The target, nucleolar protein 8 from Euacanthomorphacea (possibly a single domain of it): IMSNRRTRLYVGGLSHTVTQKDLKDRFGKFGDVEDVELRIRRDTEGVPYKTFGYININISDANLKRCFSVLNKSKWKGGTLRIEIAKESFLQRRQREAAQTMSKSTIGVGQKRGEAKKEISDSRCLRSF

The starting design, an 89-residue helical minibinder: DEEDERELDREKRVFENIARELERIIDQAEESPKVREMRELLRELLREYREFLRRLERVKRAGESLSKKIAEFDQKVDRIQKIYDLFVN

This is the structural model for those sequences.
Amino acid sequence: IMSNRRTRLYVGGLSHTVTQKDLKDRFGKFGDVEDVELRIRRDTEGVPYKTFGYININISDANLKRCFSVLNKSKWKGGTLRIEIAKESFLQRRQREAAQTMSKSTIGVGQKRGEAKKEISDSRCLRSF
Amino acid sequence: DEEDERELDREKRVFENIARELERIIDQAEESPKVREMRELLRELLREYREFLRRLERVKRAGESLSKKIAEFDQKVDRIQKIYDLFVN
């Protein structure tokens, strides 16, 4: 039995014609797509020059490996896919932390995660960094 | 790959432009808990960015693929853009 894990993927190399539905359909063959975000990168003059996205997907380790093997570096809709594991977004982390504070069901991983933020400006947490 | 390097150079310019603009806006803003929080977030992000540039240079000198660094850079630019948008809005 393969267990699914929530995984966030960066997906680059997208042409401007790619939609959220396109990404959901393509990655949905490998796991349960929870969320798709499309981003347009603009230069200093506001002109768009690249499109990429993030996909939050519940997927087994085996299917994640297949996803990379099949899709990474493949040609798709006029672009060449670049897939990487991504960290949780800044906003999503803040929102989740707020929700977990309300629930009081957080499982602490030692005392480093929240207790040190208040007094650390830049120096004392070099090792925790 | 020469195209990958040009892409990274563009990402660098975009990131640094947003960072410079955000520093200017924070310096001009009236001091408040929100401004203080944003200053700390920007300081942390810039520290991480400088470390990223050092790691990027090592990958370039080793002749390794730049694919992971491009993806990582996209995420850093996305993060600073979102911080900027939150502060301005």

The site had two parts. The target's strands presented aromatic residues (Tyr10, Tyr49, Phe52, Tyr54) among mostly positive charges (Arg8, Arg39, Arg41, Lys50, Arg82), while a target helix offered the hydrophobic Phe90 and Leu91. The binder's third helix spanned both parts, with its first helix reaching the strands and its second reaching the target helix. All structures here were computed, and every statement about binding is a prediction drawn from those models, not a measurement. Each variant was compared with the current lead, initially the starting design.

## Variant 1: Glu44 and Asp78

With methionine in place of Glu44 and proline in place of Asp78, the binder was predicted to bind more weakly. Asp78, in the third helix, had formed a salt bridge with target Arg39, whereas proline only rested against target Arg41. Met44, in the second helix, picked up a contact with target Arg127, and the binder shifted. Proline removes the charge and tends to disrupt helices, making it the likelier cause, though the two mutations were not separated.

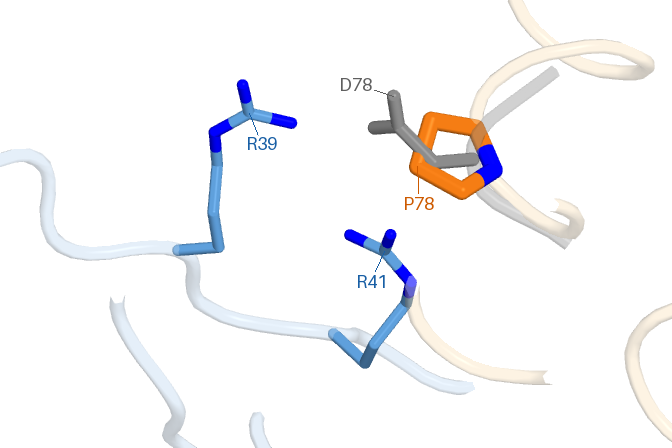
Proline (orange) in place of binder Asp78 (gray), with target Arg39 and Arg41 in blue and the old binder overlaid on the new pose. Here and below, any dashes link polar atoms that lie close in one sampled model; the text counts only contacts that most of the models share.

## Variant 2: Glu7 and Asp78

Asparagine in place of both Glu7 and Asp78 of the binder was predicted to impair binding severely. These acids had paired with target Lys50 and Arg39, respectively. No reliable complex emerged, so the new contacts were unknown, but neutralizing two charges that faced a positive surface plausibly cost much of the attraction.

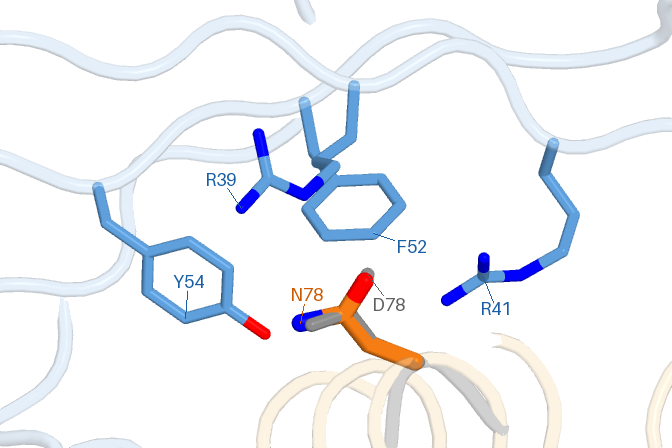
Asparagine in place of binder Asp78, overlaid on the earlier pose with target Arg39, Arg41, Phe52 and Tyr54.

## Variant 3: Glu7

Lysine in place of binder Glu7 was computed to be highly unfavorable. The mutation put a positive side chain where the first helix had made a salt bridge with target Lys50. Attraction probably turned into repulsion, although the binder could not be placed with enough certainty to show this.

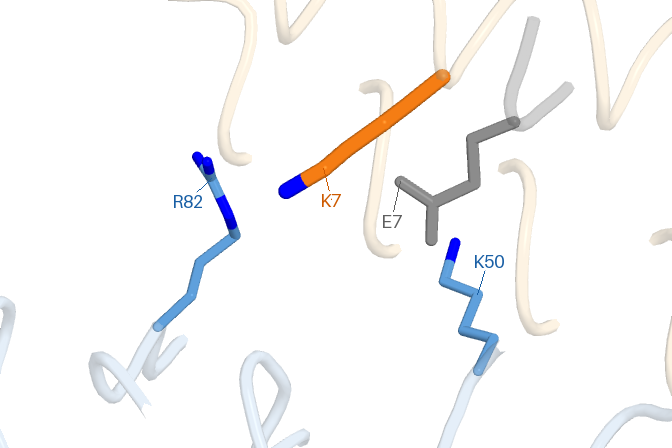
Lysine in place of binder Glu7, with target Lys50 and Arg82.

## Variant 4: Arg13

Glutamine in place of Arg13, in the binder's first helix, was predicted to be tolerated, with no real gain. The arginine had only grazed target Thr44, and glutamine found no lasting partner. Despite a shift in the binder's placement, little seemed to depend on this peripheral position, and the starting design remained the current lead.

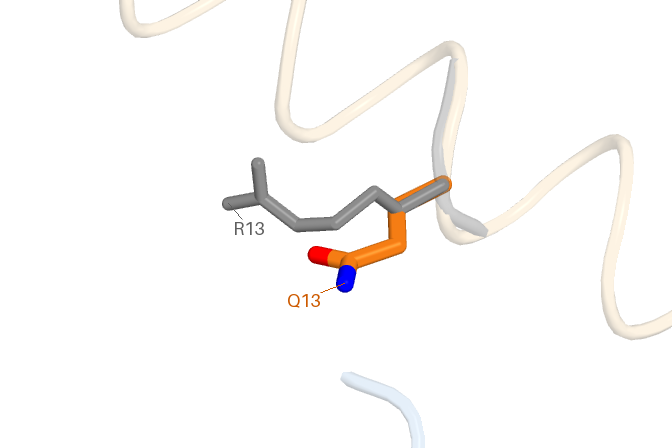
Glutamine in place of binder Arg13, with the old binder overlaid on the new pose and no target residue near enough to draw.

## Variant 5: Lys82

A binder with tryptophan in place of Lys82 was predicted to bind far more tightly. The lysine, in the third helix, had held its positive charge near target Arg8 and Arg39. Tryptophan instead lay against target Phe90, Leu91 and Phe129. As the binder moved, its Glu7 gained a salt bridge with target Arg82 and its Ser67 a hydrogen bond to target Glu84. Relief of repulsion, new hydrophobic contact or both could explain the result. This variant became the current lead.

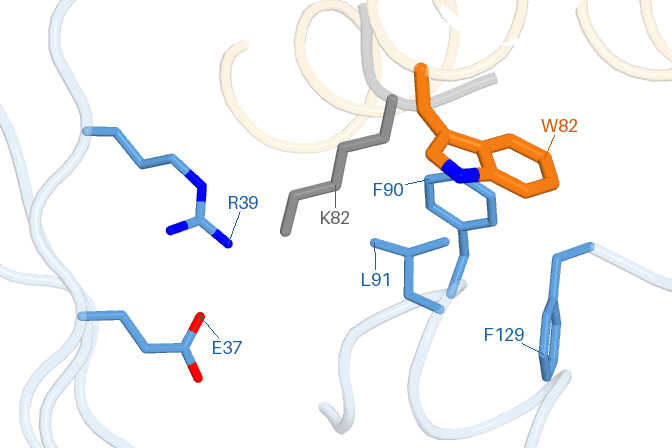
Tryptophan in place of binder Lys82, with target Arg39, Phe90, Leu91 and Phe129.

## Variant 6: Lys34 and Ala71

Glutamine in place of binder Lys34, together with leucine in place of Ala71, was predicted to be very damaging. Position 34 had no stable contact before or after. Ala71, in the third helix, had fitted against target Tyr10 and Glu84, while leucine met target Tyr10, Tyr54 and Ala86. The binder shifted, and its Gln75 lost contact with target Tyr54. The larger side chain probably disturbed a close fit, even though it touched more of the target.

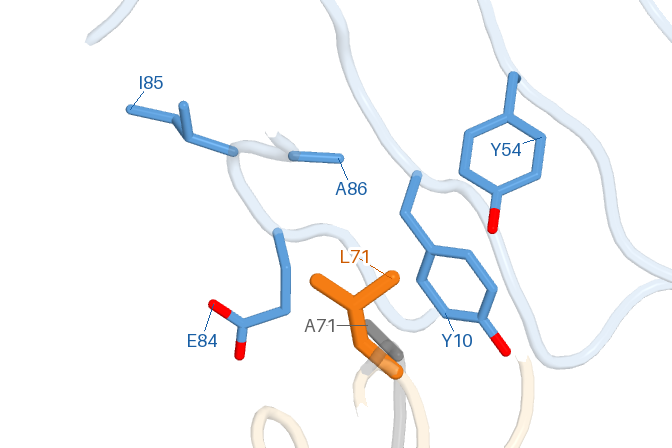
Leucine in place of binder Ala71, with target Tyr10, Tyr54, Glu84 and Ala86.

## Variant 7: Asp74 and Asp78

With glutamate in place of both Asp74 and Asp78, the binder was predicted to bind much more weakly. Glu74 kept the salt bridges to target Arg41 and Lys50 but lost the hydrogen bond to target Tyr10 and a backbone hydrogen bond with Arg41. Glu78 merely brushed target Arg39 and Arg41, both of which the aspartate had bridged. Since the charges were unchanged, side-chain length apparently mattered at one or both positions.

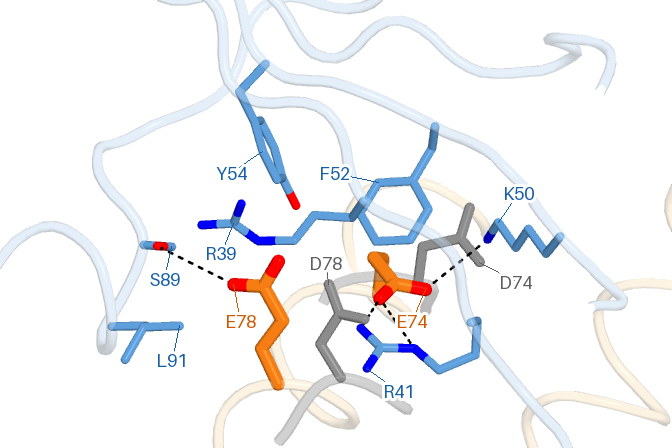
Glutamate in place of binder Asp74 and Asp78, with target Arg39, Arg41, Lys50 and Phe52.

## Variant 8: Arg10 and Asp78

Isoleucine in place of binder Arg10, combined with glutamate in place of Asp78, was computed to be strongly unfavorable. In the first helix, isoleucine preserved the arginine's contact with target Tyr49. Glu78 paired with target Arg39 and touched Phe52, but the bridge to target Arg41 was gone. That loss suggested the longer acid was responsible, although it was not tested alone.

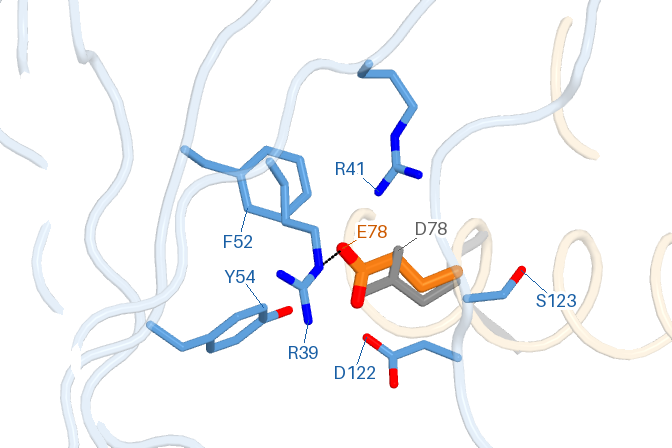
Glutamate in place of binder Asp78, with target Arg39, Arg41, Phe52 and Tyr54 and the old binder overlaid on the new pose.

## Variant 9: Glu7 and Ala71

Isoleucine in place of binder Glu7 and lysine in place of Ala71 were together predicted to impair binding greatly. In the current lead, Glu7 bridged target Lys50 and Arg82, and Ala71 sat against target Tyr10 and Glu84. The variant had no dependable modelled placement. Losing the acid or crowding the alanine's space could each have contributed.

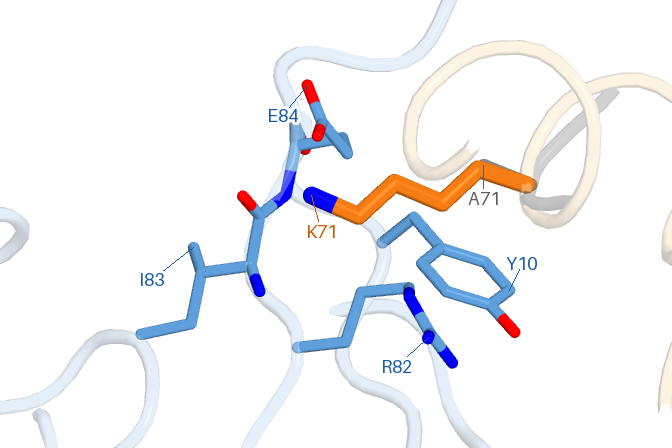
Lysine in place of binder Ala71, overlaid on the earlier pose with target Tyr10, Arg82, Ile83 and Glu84.

## Variant 10: Ser67

Glutamine in place of Ser67, in the binder's third helix, was predicted to be damaging. Serine had hydrogen-bonded to target Arg82 and Glu84. Glutamine kept the Glu84 bond and added others to target Asn72 and the backbone of Ile83, but it lost the Arg82 bond, and the binder shifted. The extra hydrogen bonds apparently did not make up for the fit of the shorter side chain.

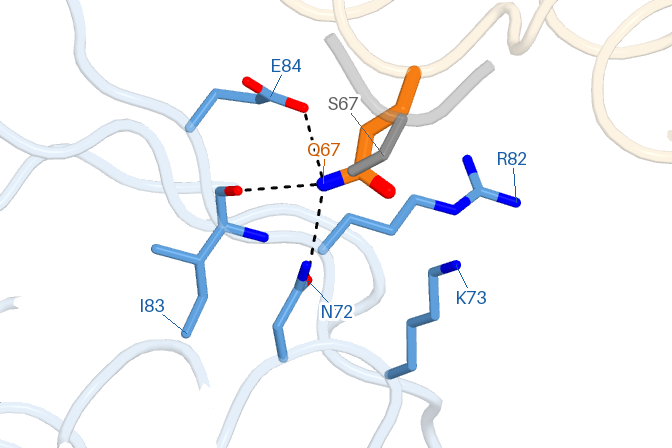
Glutamine in place of binder Ser67, with target Asn72, Arg82, Ile83 and Glu84.

## Variant 11: Ile70

The binder carrying valine in place of Ile70 was predicted to bind more weakly. Both side chains reached from the third helix to target Arg82, so the contacts alone did not explain the difference. Valine is one carbon smaller and may have covered the arginine's nonpolar stem less fully.

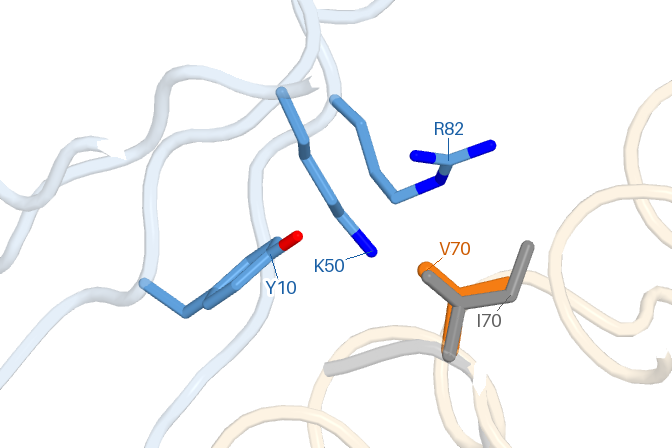
Valine in place of binder Ile70, with target Tyr10, Lys50 and Arg82 and the old binder overlaid on the new pose.

## Variant 12: Arg79

Aspartate in place of Arg79, in the binder's third helix, was predicted to improve binding greatly. Arginine had touched target Phe90 but lay near the like charge of target Arg93. Aspartate kept the Phe90 contact and formed hydrogen bonds to the backbone of target Phe90 and Leu91. Those residues begin a helix, where exposed backbone NH groups suit a short acid, so the mutation probably capped the helix while removing a repulsion.

The binder also shifted. Its Leu41 met target Phe90 and Arg94, while its Trp82 left Phe90 and its Glu7 lost the bridge to target Arg82. The variant, carrying Asp79 and Trp82, became the current lead.

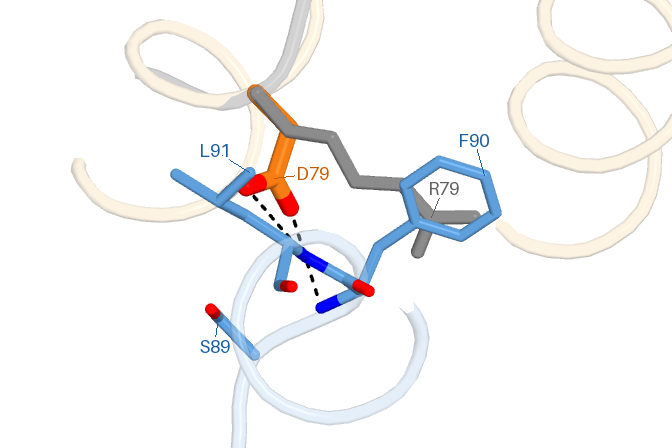
Aspartate in place of binder Arg79, with target Ser89, Phe90 and Leu91 and the old binder overlaid on the new pose.

## Variant 13: Glu40

Glutamine in place of binder Glu40 was computed to be neutral. Neither side chain engaged the target consistently from this second-helix position, which probably explains why the charge mattered little. The mutation was not kept.

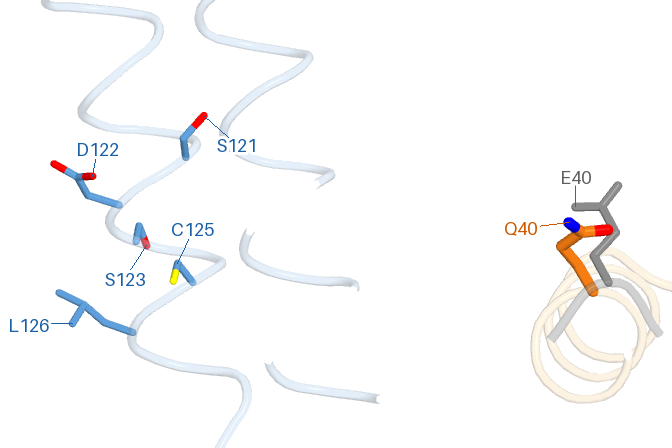
Glutamine in place of binder Glu40, with target Ser121, Asp122, Ser123, Cys125 and Leu126.

## Variant 14: Phe73 and Trp82

With isoleucine in place of Phe73 and aspartate in place of Trp82, the binder was predicted to bind more tightly. Position 73 had no persistent target contact in either form, and Asp82 touched target Leu91 as tryptophan had. Elsewhere, binder Asp78 gained a hydrogen bond to target Tyr54, and binder Glu11 settled against target Tyr49 while losing its bridge to target Lys50.

Neither mutation could be credited alone. Still, a large aromatic was evidently unnecessary at position 82 in this setting, suggesting that tryptophan had helped at least partly by removing lysine's charge. Both mutations joined Asp79 in the current lead.

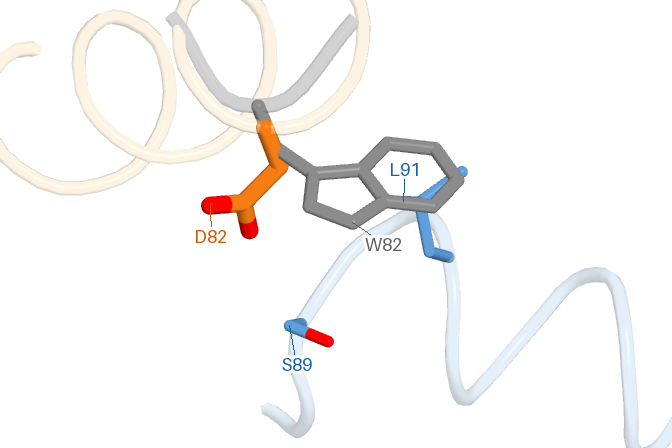
Aspartate in place of binder Trp82, with target Ser89 and Leu91.

## Variant 15: Arg10

Predicted binding was essentially unchanged by asparagine in place of binder Arg10. Arginine had lain against target Tyr49, which the shorter asparagine hardly reached. That contact therefore seemed dispensable, and the current lead stood.

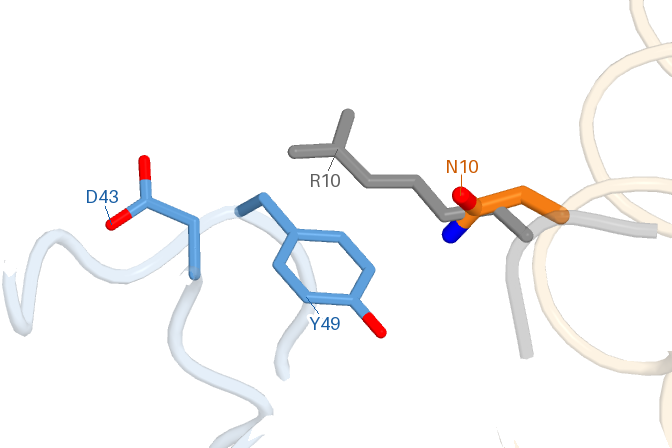
Asparagine in place of binder Arg10, with target Asp43 and Tyr49.

## Variant 16: Glu44

Aspartate in place of binder Glu44 was predicted to be tolerated but offered no advantage, and it was not carried forward. The shorter acid no longer lay along target Arg94, yet it kept the salt bridge to that residue and the contact with target Phe90. Either length apparently served here.

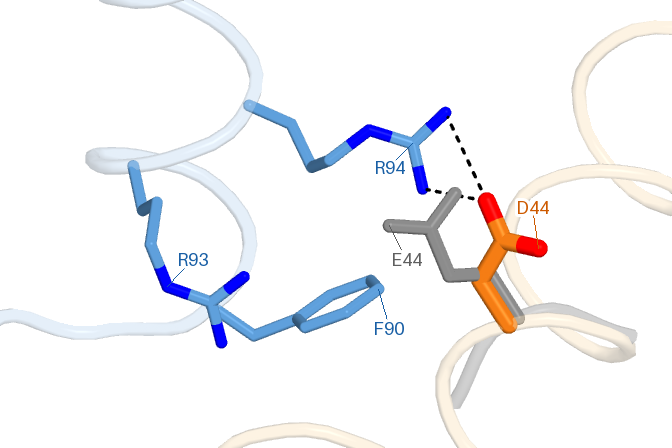
Aspartate in place of binder Glu44, with target Phe90, Arg93 and Arg94.

## Variant 17: Arg10

With aspartate in place of Arg10, the binder was predicted to bind about as tightly as the current lead, which was retained. The position lost its contact with target Tyr49, while binder Glu44 gained a bridge to target Arg93. Tolerance of even a charge reversal strengthened the inference that Glu78 had been the liability in variant 8.

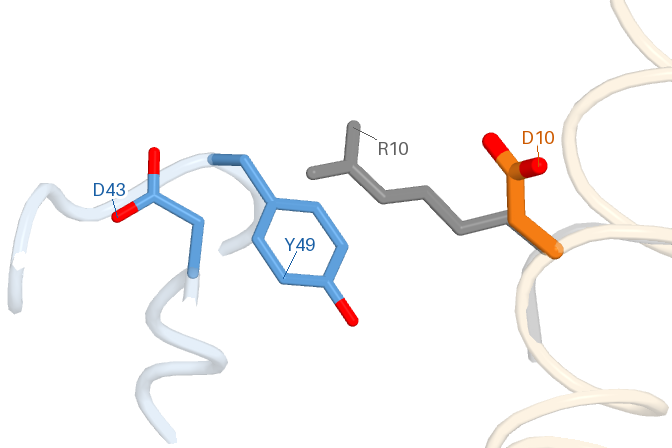
Aspartate in place of binder Arg10, with target Asp43 and Tyr49.

## Variant 18: Leu45

Tyrosine in place of Leu45, in the binder's second helix, was computed to be neither favorable nor unfavorable. Both residues leaned on target Phe90, suggesting that an aliphatic or an aromatic surface could supply this contact. Leucine was kept.

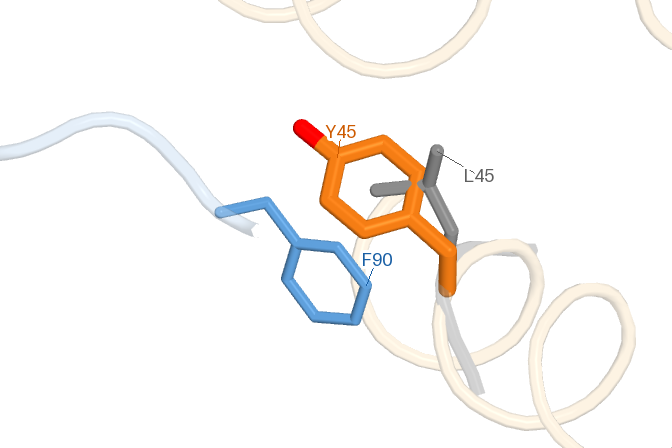
Tyrosine in place of binder Leu45, with target Phe90 and the old binder overlaid on the new pose.

## The resulting design and the target's preferences

The best design overall was variant 14, predicted to bind far more tightly than the starting design. It carried isoleucine in place of Phe73 and aspartate in place of both Arg79 and Lys82.

Its sequence: DEEDERELDREKRVFENIARELERIIDQAEESPKVREMRELLRELLREYREFLRRLERVKRAGESLSKKIAEIDQKVDDIQDIYDLFVN

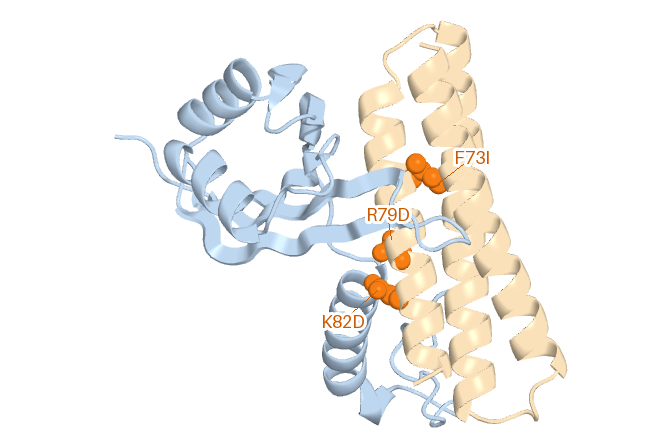
The whole final complex, with the target pale blue, the binder pale orange and the side chains that differ from the start as orange spheres.

The predictions favored an acidic, closely fitting third helix. The clearest gains came from replacing positive binder residues near target arginines. Position 79 favored aspartate, which could bond to the start of the target helix, and position 82 accommodated tryptophan or aspartate against target Leu91. Binder Asp74 and Asp78 engaged target Tyr10, Arg39, Arg41 and Lys50, and every variant that altered either was computed to be unfavorable, even with glutamate, though all were double mutants. Nearby, the models preferred the binder's short polar Ser67, isoleucine over valine at 70 and, less certainly, the small Ala71.

On the binder's other helices, the predictions favored an acid at position 7 facing target Lys50. They accepted either acid at 44 beside target Arg94 and leucine or tyrosine at 45 against target Phe90, and they left some freedom at binder positions 10, 13 and 40. They argued against positive charge at binder positions 7, 79 and 82, against a longer side chain at 67, and probably against added bulk at 71 or any lengthening of the aspartates at 74 and 78.